# Designing a minibinder for a D-erythrulose reductase-like protein

The target is the D-erythrulose reductase-like protein from Leptotrombidium deliense.

Target sequence: MIDNRRDGCAIVNLSSMVSHVATPAISVYGASKAAIDQITQTAALELGKYQIRVNAVNPGPVMTQILKEAPKGVINEIIGRMPLQRIARVNDLANFTAYLLSDKADMITGACIPIDGGYTAC

Starting binder: LLADPAKLIAKSNDPDVEVEVDPDTFVFSIISRRNPSSDTSTVTLTIDDGDRTEELTLTIDHN

Modelled complex:
Amino acid sequence: MIDNRRDGCAIVNLSSMVSHVATPAISVYGASKAAIDQITQTAALELGKYQIRVNAVNPGPVMTQILKEAPKGVINEIIGRMPLQRIARVNDLANFTAYLLSDKADMITGACIPIDGGYTAC
Amino acid sequence: LLADPAKLIAKSNDPDVEVEVDPDTFVFSIISRRNPSSDTSTVTLTIDDGDRTEELTLTIDHN
């Protein structure tokens, strides 16, 4: 039974990181947020009876090796568009993803959460 | 330079945590199975785009 937690699992769908390079333009394509959110919500609905939780994390720009090598002007443009005016660190994603996978998030399923310093709110 | 989506590979060092990468959407699905003998799992996910390796370290603490 769920109290023993032997049969349950938790799933996090982490959408691809997106980095923008102004010129020459370099972009990484991933699924649209709507498609990822739909898949997550459908899976949460269908798998809930098995005590499987399904959530999505949609990162914005993240300080990775690839972004560190981007031109400085590109990074400043990205930061300028963000309410928090700083790019997420890998740990910002890791810590929240780990929380969603843990029993501390036992009543959280079907949630689709951006971790992007507010980038997509603008 | 951004990763070529067709080359993204993710691996987990924890048998109770699985990682899958959808080659069409580039969504990473992290599946954590509860280990009844442990309240904490520490897993390192390695993402390799063919040129560079990124690591994501998760500490899953159920307490």

Every structure and outcome here is computed rather than measured, with each effect reflecting how a prediction model scores the interface.

## The binder's third strand and its neighbours

What does T25L+V27M+T59I do to the starting design? Binder Val27 rests against target Asn13 and Ile36, Thr59 grazes target Ala98, and Thr25 has no steady partner.

The candidate scores above the start and becomes the running best. Met27 keeps valine's partners, while Leu25 brushes target Ala35, Ile36 and Ile39, and Ile59 brushes target Ala94. The binder shifts, and its Phe26 backbone gains a hydrogen bond to target Ser16. Larger nonpolar side chains may suit the helix around target Ile36, though no single substitution can be credited.

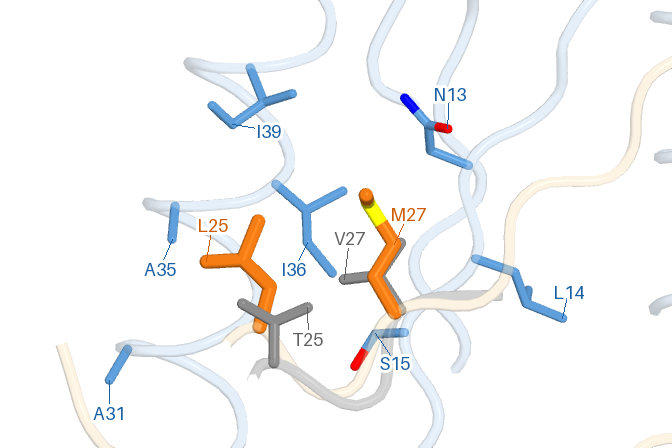
V27M+T25L near target Asn13, Ile36 and Ile39, with old side chains gray, new ones orange and target residues blue. Each close-up shows one of several predicted models, with close polar atoms joined by dashes; the discussion ignores those that don't recur across predictions.

How about M27V+N35R+L56Y? Binder Met27 touches target Asn13 and Ile36, Asn35 skims target Asp103, and Leu56 sits on target Val90.

It scores far below the running best. Tyr56 still reaches target Val90, but the binder moves, Val27 and Arg35 lack steady contacts, and Phe26 loses its bonds to target Ser16. A shorter residue at 27 and a bulkier one at 56 may unseat the strand.

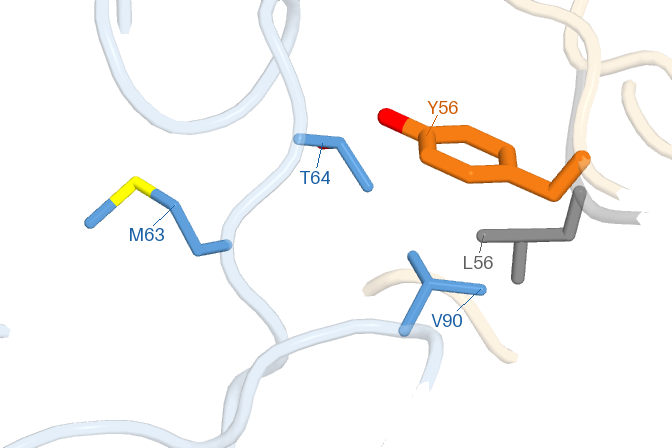
L56Y beside target Met63, Thr64 and Val90, with the old binder laid onto the new pose.

What happens with F26L+I47P+R52Q? Binder Phe26 and Ile47 both meet target Ser16, through backbone bonds and packing respectively, while Arg52 just reaches target Glu69.

The score falls far below the running best. In the shifted complex, Leu26 loses those bonds, and Pro47 and Gln52 have no steady partners. Proline is a likely culprit, since its ring and missing backbone NH could distort the binder's fourth strand.

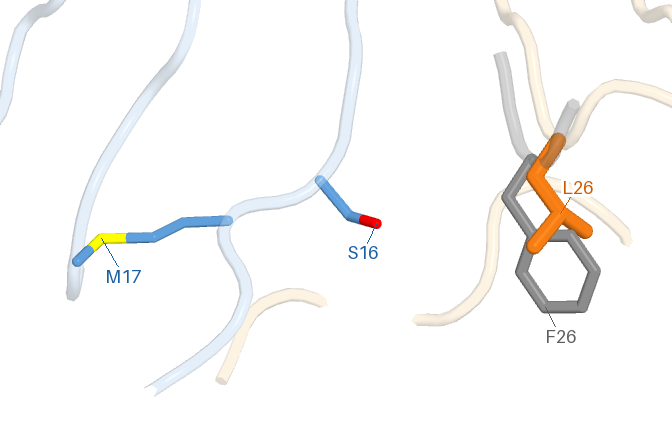
F26L beside target Ser16 and Met17.

Where does M27H+F28L+I30M land? Binder Met27 lies against target Asn13 and Ile36. Phe28 and Ile30 pair backbones with target Leu14 and Val12, and Phe28 also covers target Ser16.

It lands far below the running best. Both pairings survive and Met30 reaches target Thr97, but His27 loses target Asn13, and positions 26 and 28 lose their hold on target Ser16. The ring at 28 may help secure that end of the strand.

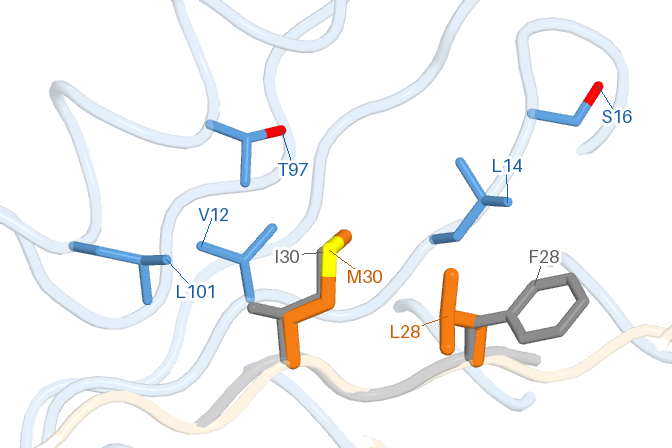
I30M+F28L among target Val12, Leu14, Ser16 and Thr97.

And F28M+I59P+I60Y? Binder Phe28 engages target Leu14 and Ser16, Ile59 grazes target Ala94, and Ile60 rests on target Thr97 and Ala98.

This candidate also scores far below the running best. The binder shifts, Met28 loses target Ser16, Pro59 meets target Asn95, and Tyr60 only skims the helix. The lost ring, the proline in a strand and the bulky tyrosine could each contribute.

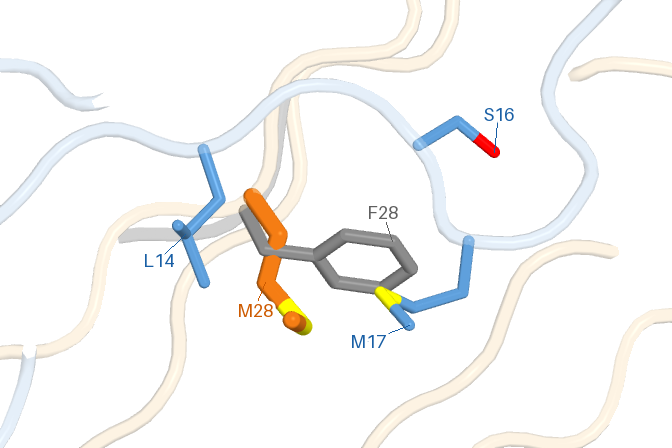
F28M beside target Leu14, Ser16 and Met17.

What comes of F28G+S32P+R34Q? Binder Phe28 and Ser32 pair backbones with target Leu14 and Ala10, and Arg34 forms salt bridges with target Asp103 and Asp106.

The result is far below the running best, and the model cannot place the binder reliably. Flexible glycine and rigid proline probably undermine strand pairing, while glutamine removes the charge that matched the aspartates.

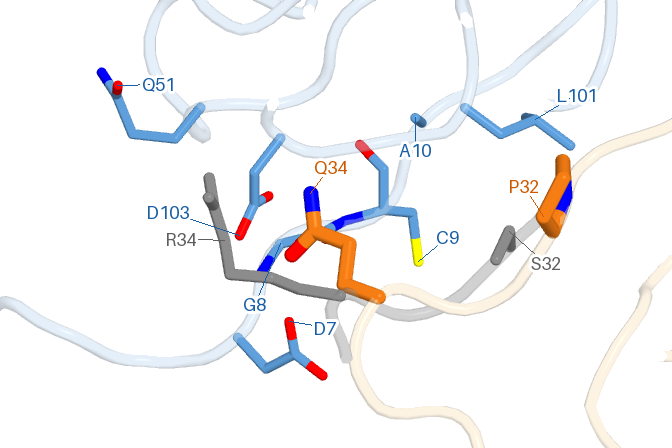
R34Q+S32P near target Ala10, Leu101 and Asp103, with the candidate laid onto the earlier design's pose.

## The paired strand and the helix around target Thr97

How does F26L+S32L+I60L fare? Binder Phe26 and Ser32 bond through their backbones to target Ser16 and Ala10, and Ile60 contacts target Thr97 and Ala98.

It scores level with the running best and is set aside. The backbone bonds persist, suggesting that they need neither original side chain. Leu60 adds target Ala94, while binder Arg34 loses its salt bridges.

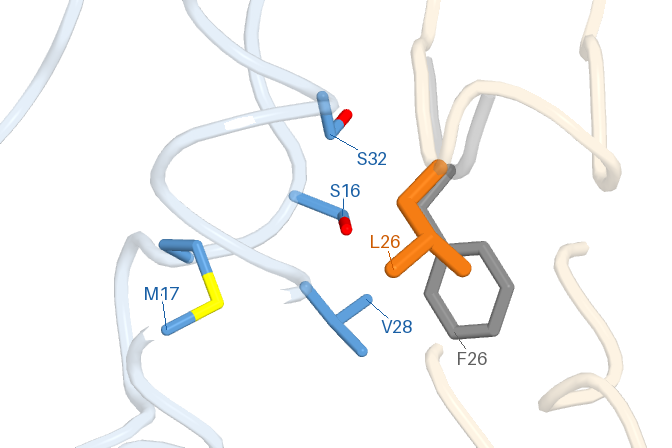
F26L among target Ser16, Met17, Val28 and Ser32.

What about F26V+F28S+E54L? Both binder phenylalanines engage target Ser16, and Glu54 lies against target Thr64 and Ile66.

The candidate drops far below the running best. Ser28 still pairs with target Leu14, but the binder shifts, positions 26 and 28 leave target Ser16, and Leu54 finds no steady partner. Losing the ring at 28 is again a plausible cause.

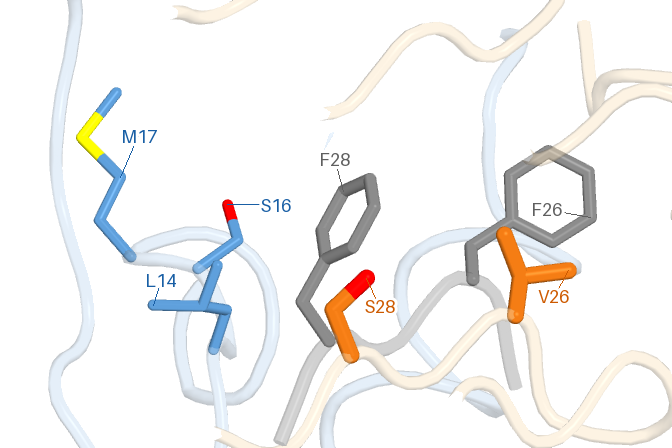
F26V+F28S beside target Leu14, Ser16 and Met17.

What is the effect of A6I+R33K+I60L? Binder Ala6 and Arg33 sit in loops without steady target contacts, while Ile60 touches target Thr97 and Ala98.

This scores above the running best, and all three substitutions carry forward. Leu60 adds target Ala94, Lys33 grazes target Cys9, and Ile6 remains unengaged. Elsewhere, binder Leu8 meets target Ser16 and Glu54 hydrogen-bonds to target Ser19. Leucine may fit the helix better, but I60L also appeared in a tie, so the loop changes could matter indirectly.

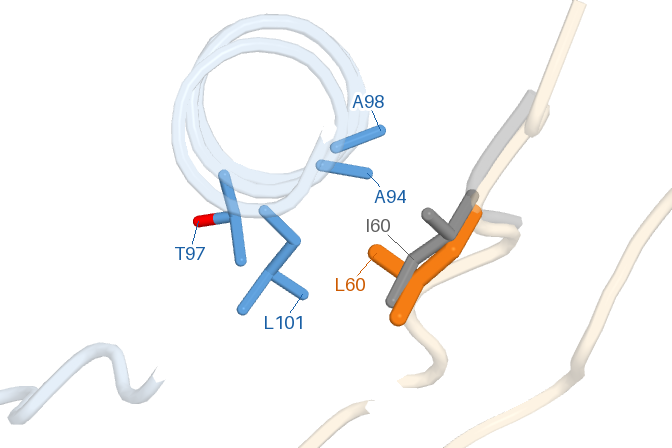
I60L against target Ala94, Thr97, Ala98 and Leu101.

## The ends of the third strand

What does F26L+S32R+S38L bring? Binder Phe26 bonds to target Ser16 and now leans on target Val28 and Ser32. The binder's own Ser32 meets target Ala10 and Leu101, and Ser38 has no steady partner.

The score is about the same, so the running best stays. Both strand positions keep their backbone bonds, and Arg32 adds a salt bridge to target Asp103. That gain may be offset by binder Glu54 losing target Ser19.

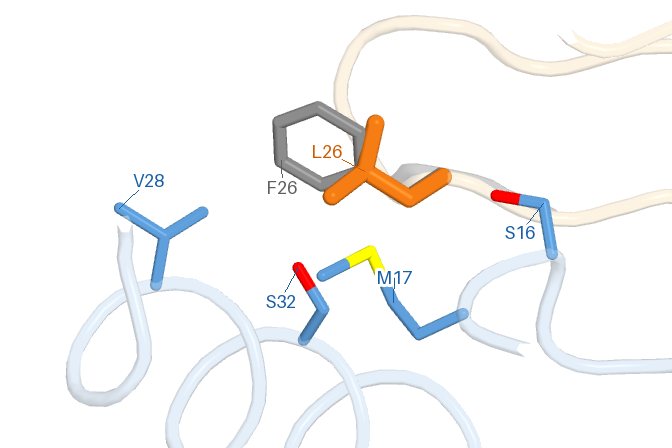
F26L with target Ser16, Met17, Val28 and Ser32.

How does E20V+S32Y+T53I compare? Binder Glu20 forms a salt bridge with target Arg6, Ser32 engages target Ala10 and Leu101, and Thr53 brushes target Ile66.

It comes in below the running best. Tyr32 keeps serine's contacts, but Val20 and Ile53 have none that last, and binder Phe26 loses a bond to target Ser16. Removing the negative charge opposite target Arg6 is a likely cost.

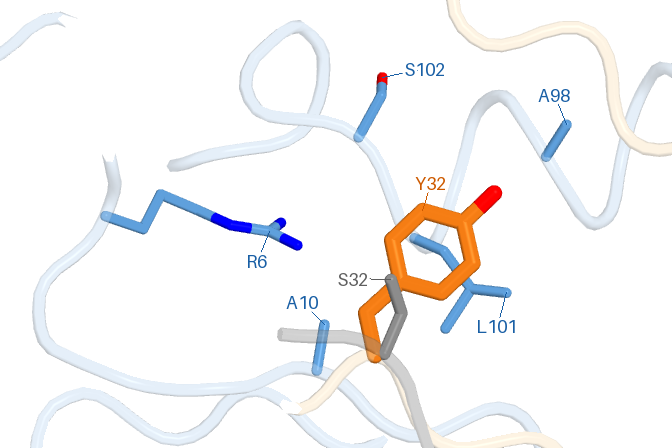
S32Y near target Arg6, Ala10 and Leu101.

Where does N35K+T53I+T57I fall? Binder Asn35, Thr53 and Thr57 only graze target Asp103, Ile66 and Val90, respectively.

It roughly ties the running best and is not kept. The new residues make the same glancing contacts, so these positions probably contribute little.

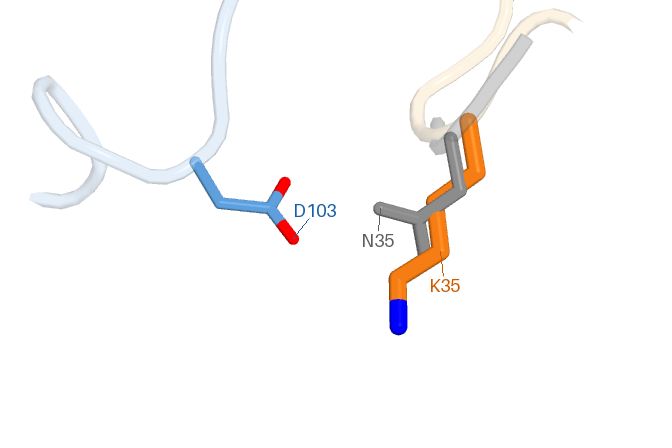
N35K beside target Asp103.

What follows from L25A+K33E+T57I? Binder Leu25 touches target Ile39 and bonds through its backbone to target Ser32. Lys33 and Thr57 skim target Cys9 and Val90.

The score hardly moves, and the running best stands. Ala25 keeps the backbone bond, while Glu33 and Ile57 remain peripheral. Binder Met27 takes over the contact with target Ile39, perhaps compensating for the smaller alanine.

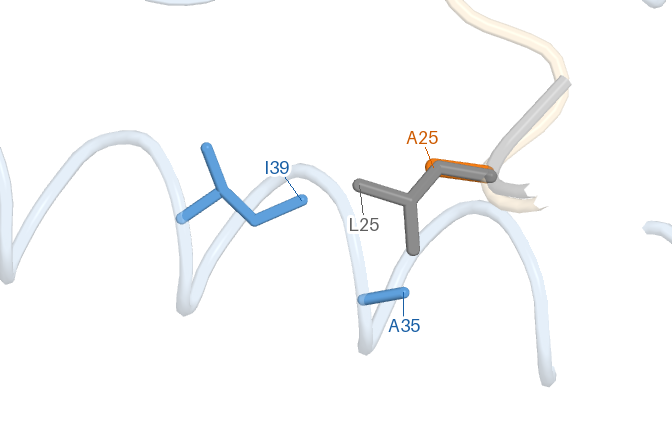
L25A beside target Ala35 and Ile39.

## The fifth strand and the loop around target Ser16

How does L25M+E54V+L60Y turn out? Binder Leu25 touches target Ile39, Glu54 hydrogen-bonds to target Ser19 and Thr64, and Leu60 covers target Ala94, Thr97 and Ala98.

It scores far below the running best. Met25 touches more of its target helix but loses its backbone bond, Val54 makes neither of glutamate's hydrogen bonds, and Phe26 loses a bond to target Ser16. These polar losses may explain the drop. Tyr60 keeps leucine's partners, though its bulk remains a suspect.

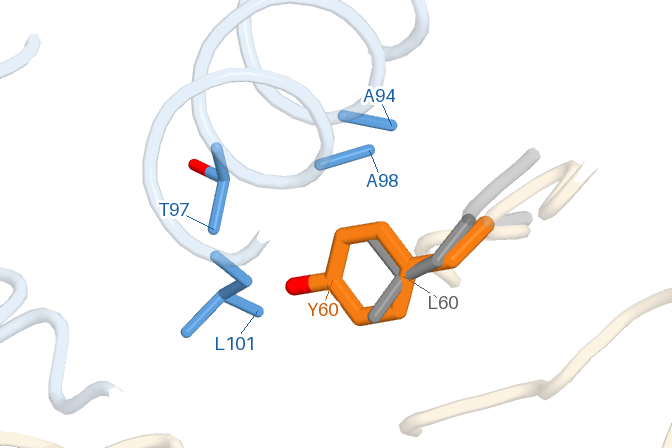
L60Y against target Ala94, Thr97, Ala98 and Leu101.

What of F28Y+K33R+E54R? Binder Phe28 engages target Leu14 and Ser16, Lys33 brushes target Cys9, and Glu54 contacts target Ser19, Thr64 and Ile66.

The candidate scores on a par with the running best without replacing it. Tyr28 preserves phenylalanine's contacts, consistent with a preference for an aromatic ring, and Arg33 stays marginal. Arg54 retains only target Ile66, so glutamate's hydrogen bonds appear dispensable here.

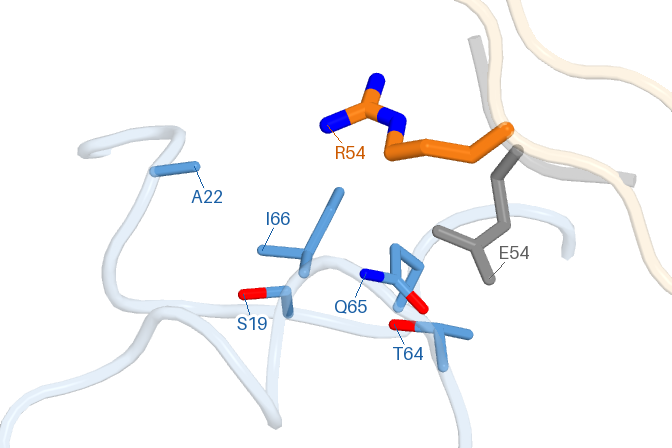
E54R near target Ser19, Thr64 and Ile66.

What happens under F26L+S32Q+T57I? Binder Phe26 engages target Ser16, Val28 and Ser32, binder Ser32 meets target Ala10 and Leu101, and Thr57 grazes target Val90.

Again the score is about even, and nothing carries forward. Leu26 gives up the ring's packing but keeps the backbone bonds, while Gln32 and Ile57 preserve the earlier contacts. At 26 and 32, the backbone seems to matter most.

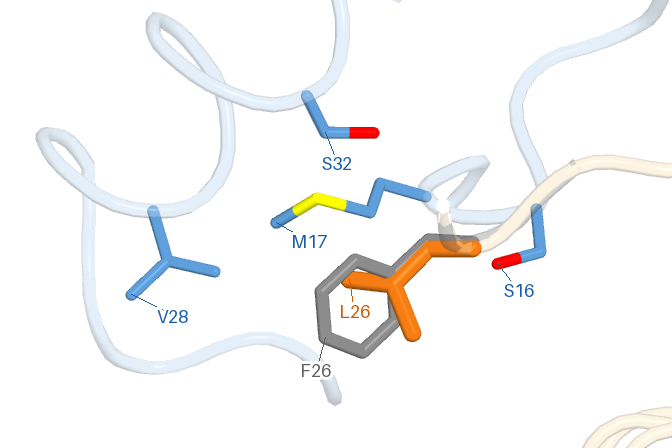
F26L near target Ser16, Met17, Val28 and Ser32.

How does E18Y+M27Q+I47E score? Binder Glu18 forms a salt bridge with target Arg6, Met27 rests on target Asn13 and Ile36, and Ile47 touches target Ser16.

It scores below the running best. Gln27 keeps methionine's partners, and Glu47 adds hydrogen bonds to target Ser16, Met17 and Val18. However, Tyr18 loses the salt bridge and Phe26 loses a bond to target Ser16. Those losses, plus the cost of stripping water from polar side chains, may outweigh the gains.

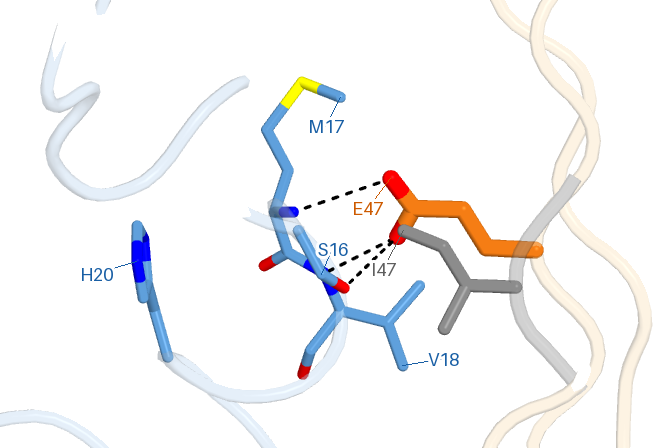
I47E beside target Ser16, Met17, Val18 and His20.

## What the target wants

The best design overall combines T25L+V27M+T59I with A6I+R33K+I60L. It scores above the start, and its interface is predicted with confidence.

Final binder: LLADPIKLIAKSNDPDVEVEVDPDLFMFSIISKRNPSSDTSTVTLTIDDGDRTEELTLILDHN

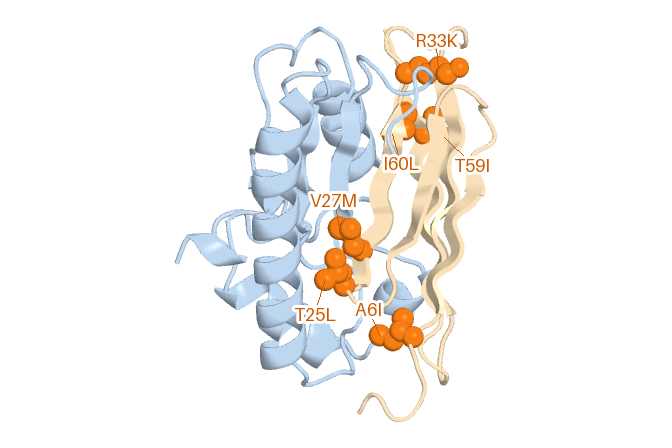
The final complex, with the target pale blue, the binder pale orange and side chains that differ from the start as orange spheres.

The predictions favor a binder strand whose positions 26, 28, 30 and 32 pair backbones with target Ser16, Leu14, Val12 and Ala10. Every lower-scoring candidate that can be placed loses a hydrogen bond between binder position 26 and target Ser16. Position 28 appears to need phenylalanine or tyrosine, whereas 26 accepts phenylalanine or leucine and 32 tolerates varied side chains.

Around that strand, the favored binder has nonpolar residues at 27, 47, 56, 58 and 60, including methionine facing target Ile36 and leucine facing target Thr97. Glutamates at 18 and 20 complement target Arg6. Position 54 does well with a long charged side chain of either sign. Binder Arg34 pairs with target Asp103 and Asp106, although one candidate ties without those bridges.

Because the substitutions come in groups, individual preferences remain inferences. With that caution, the predictions disfavor proline within strands, a nonaromatic residue at 28, tyrosine at 60, nonpolar residues at 54 and loss of the acids opposite target Arg6.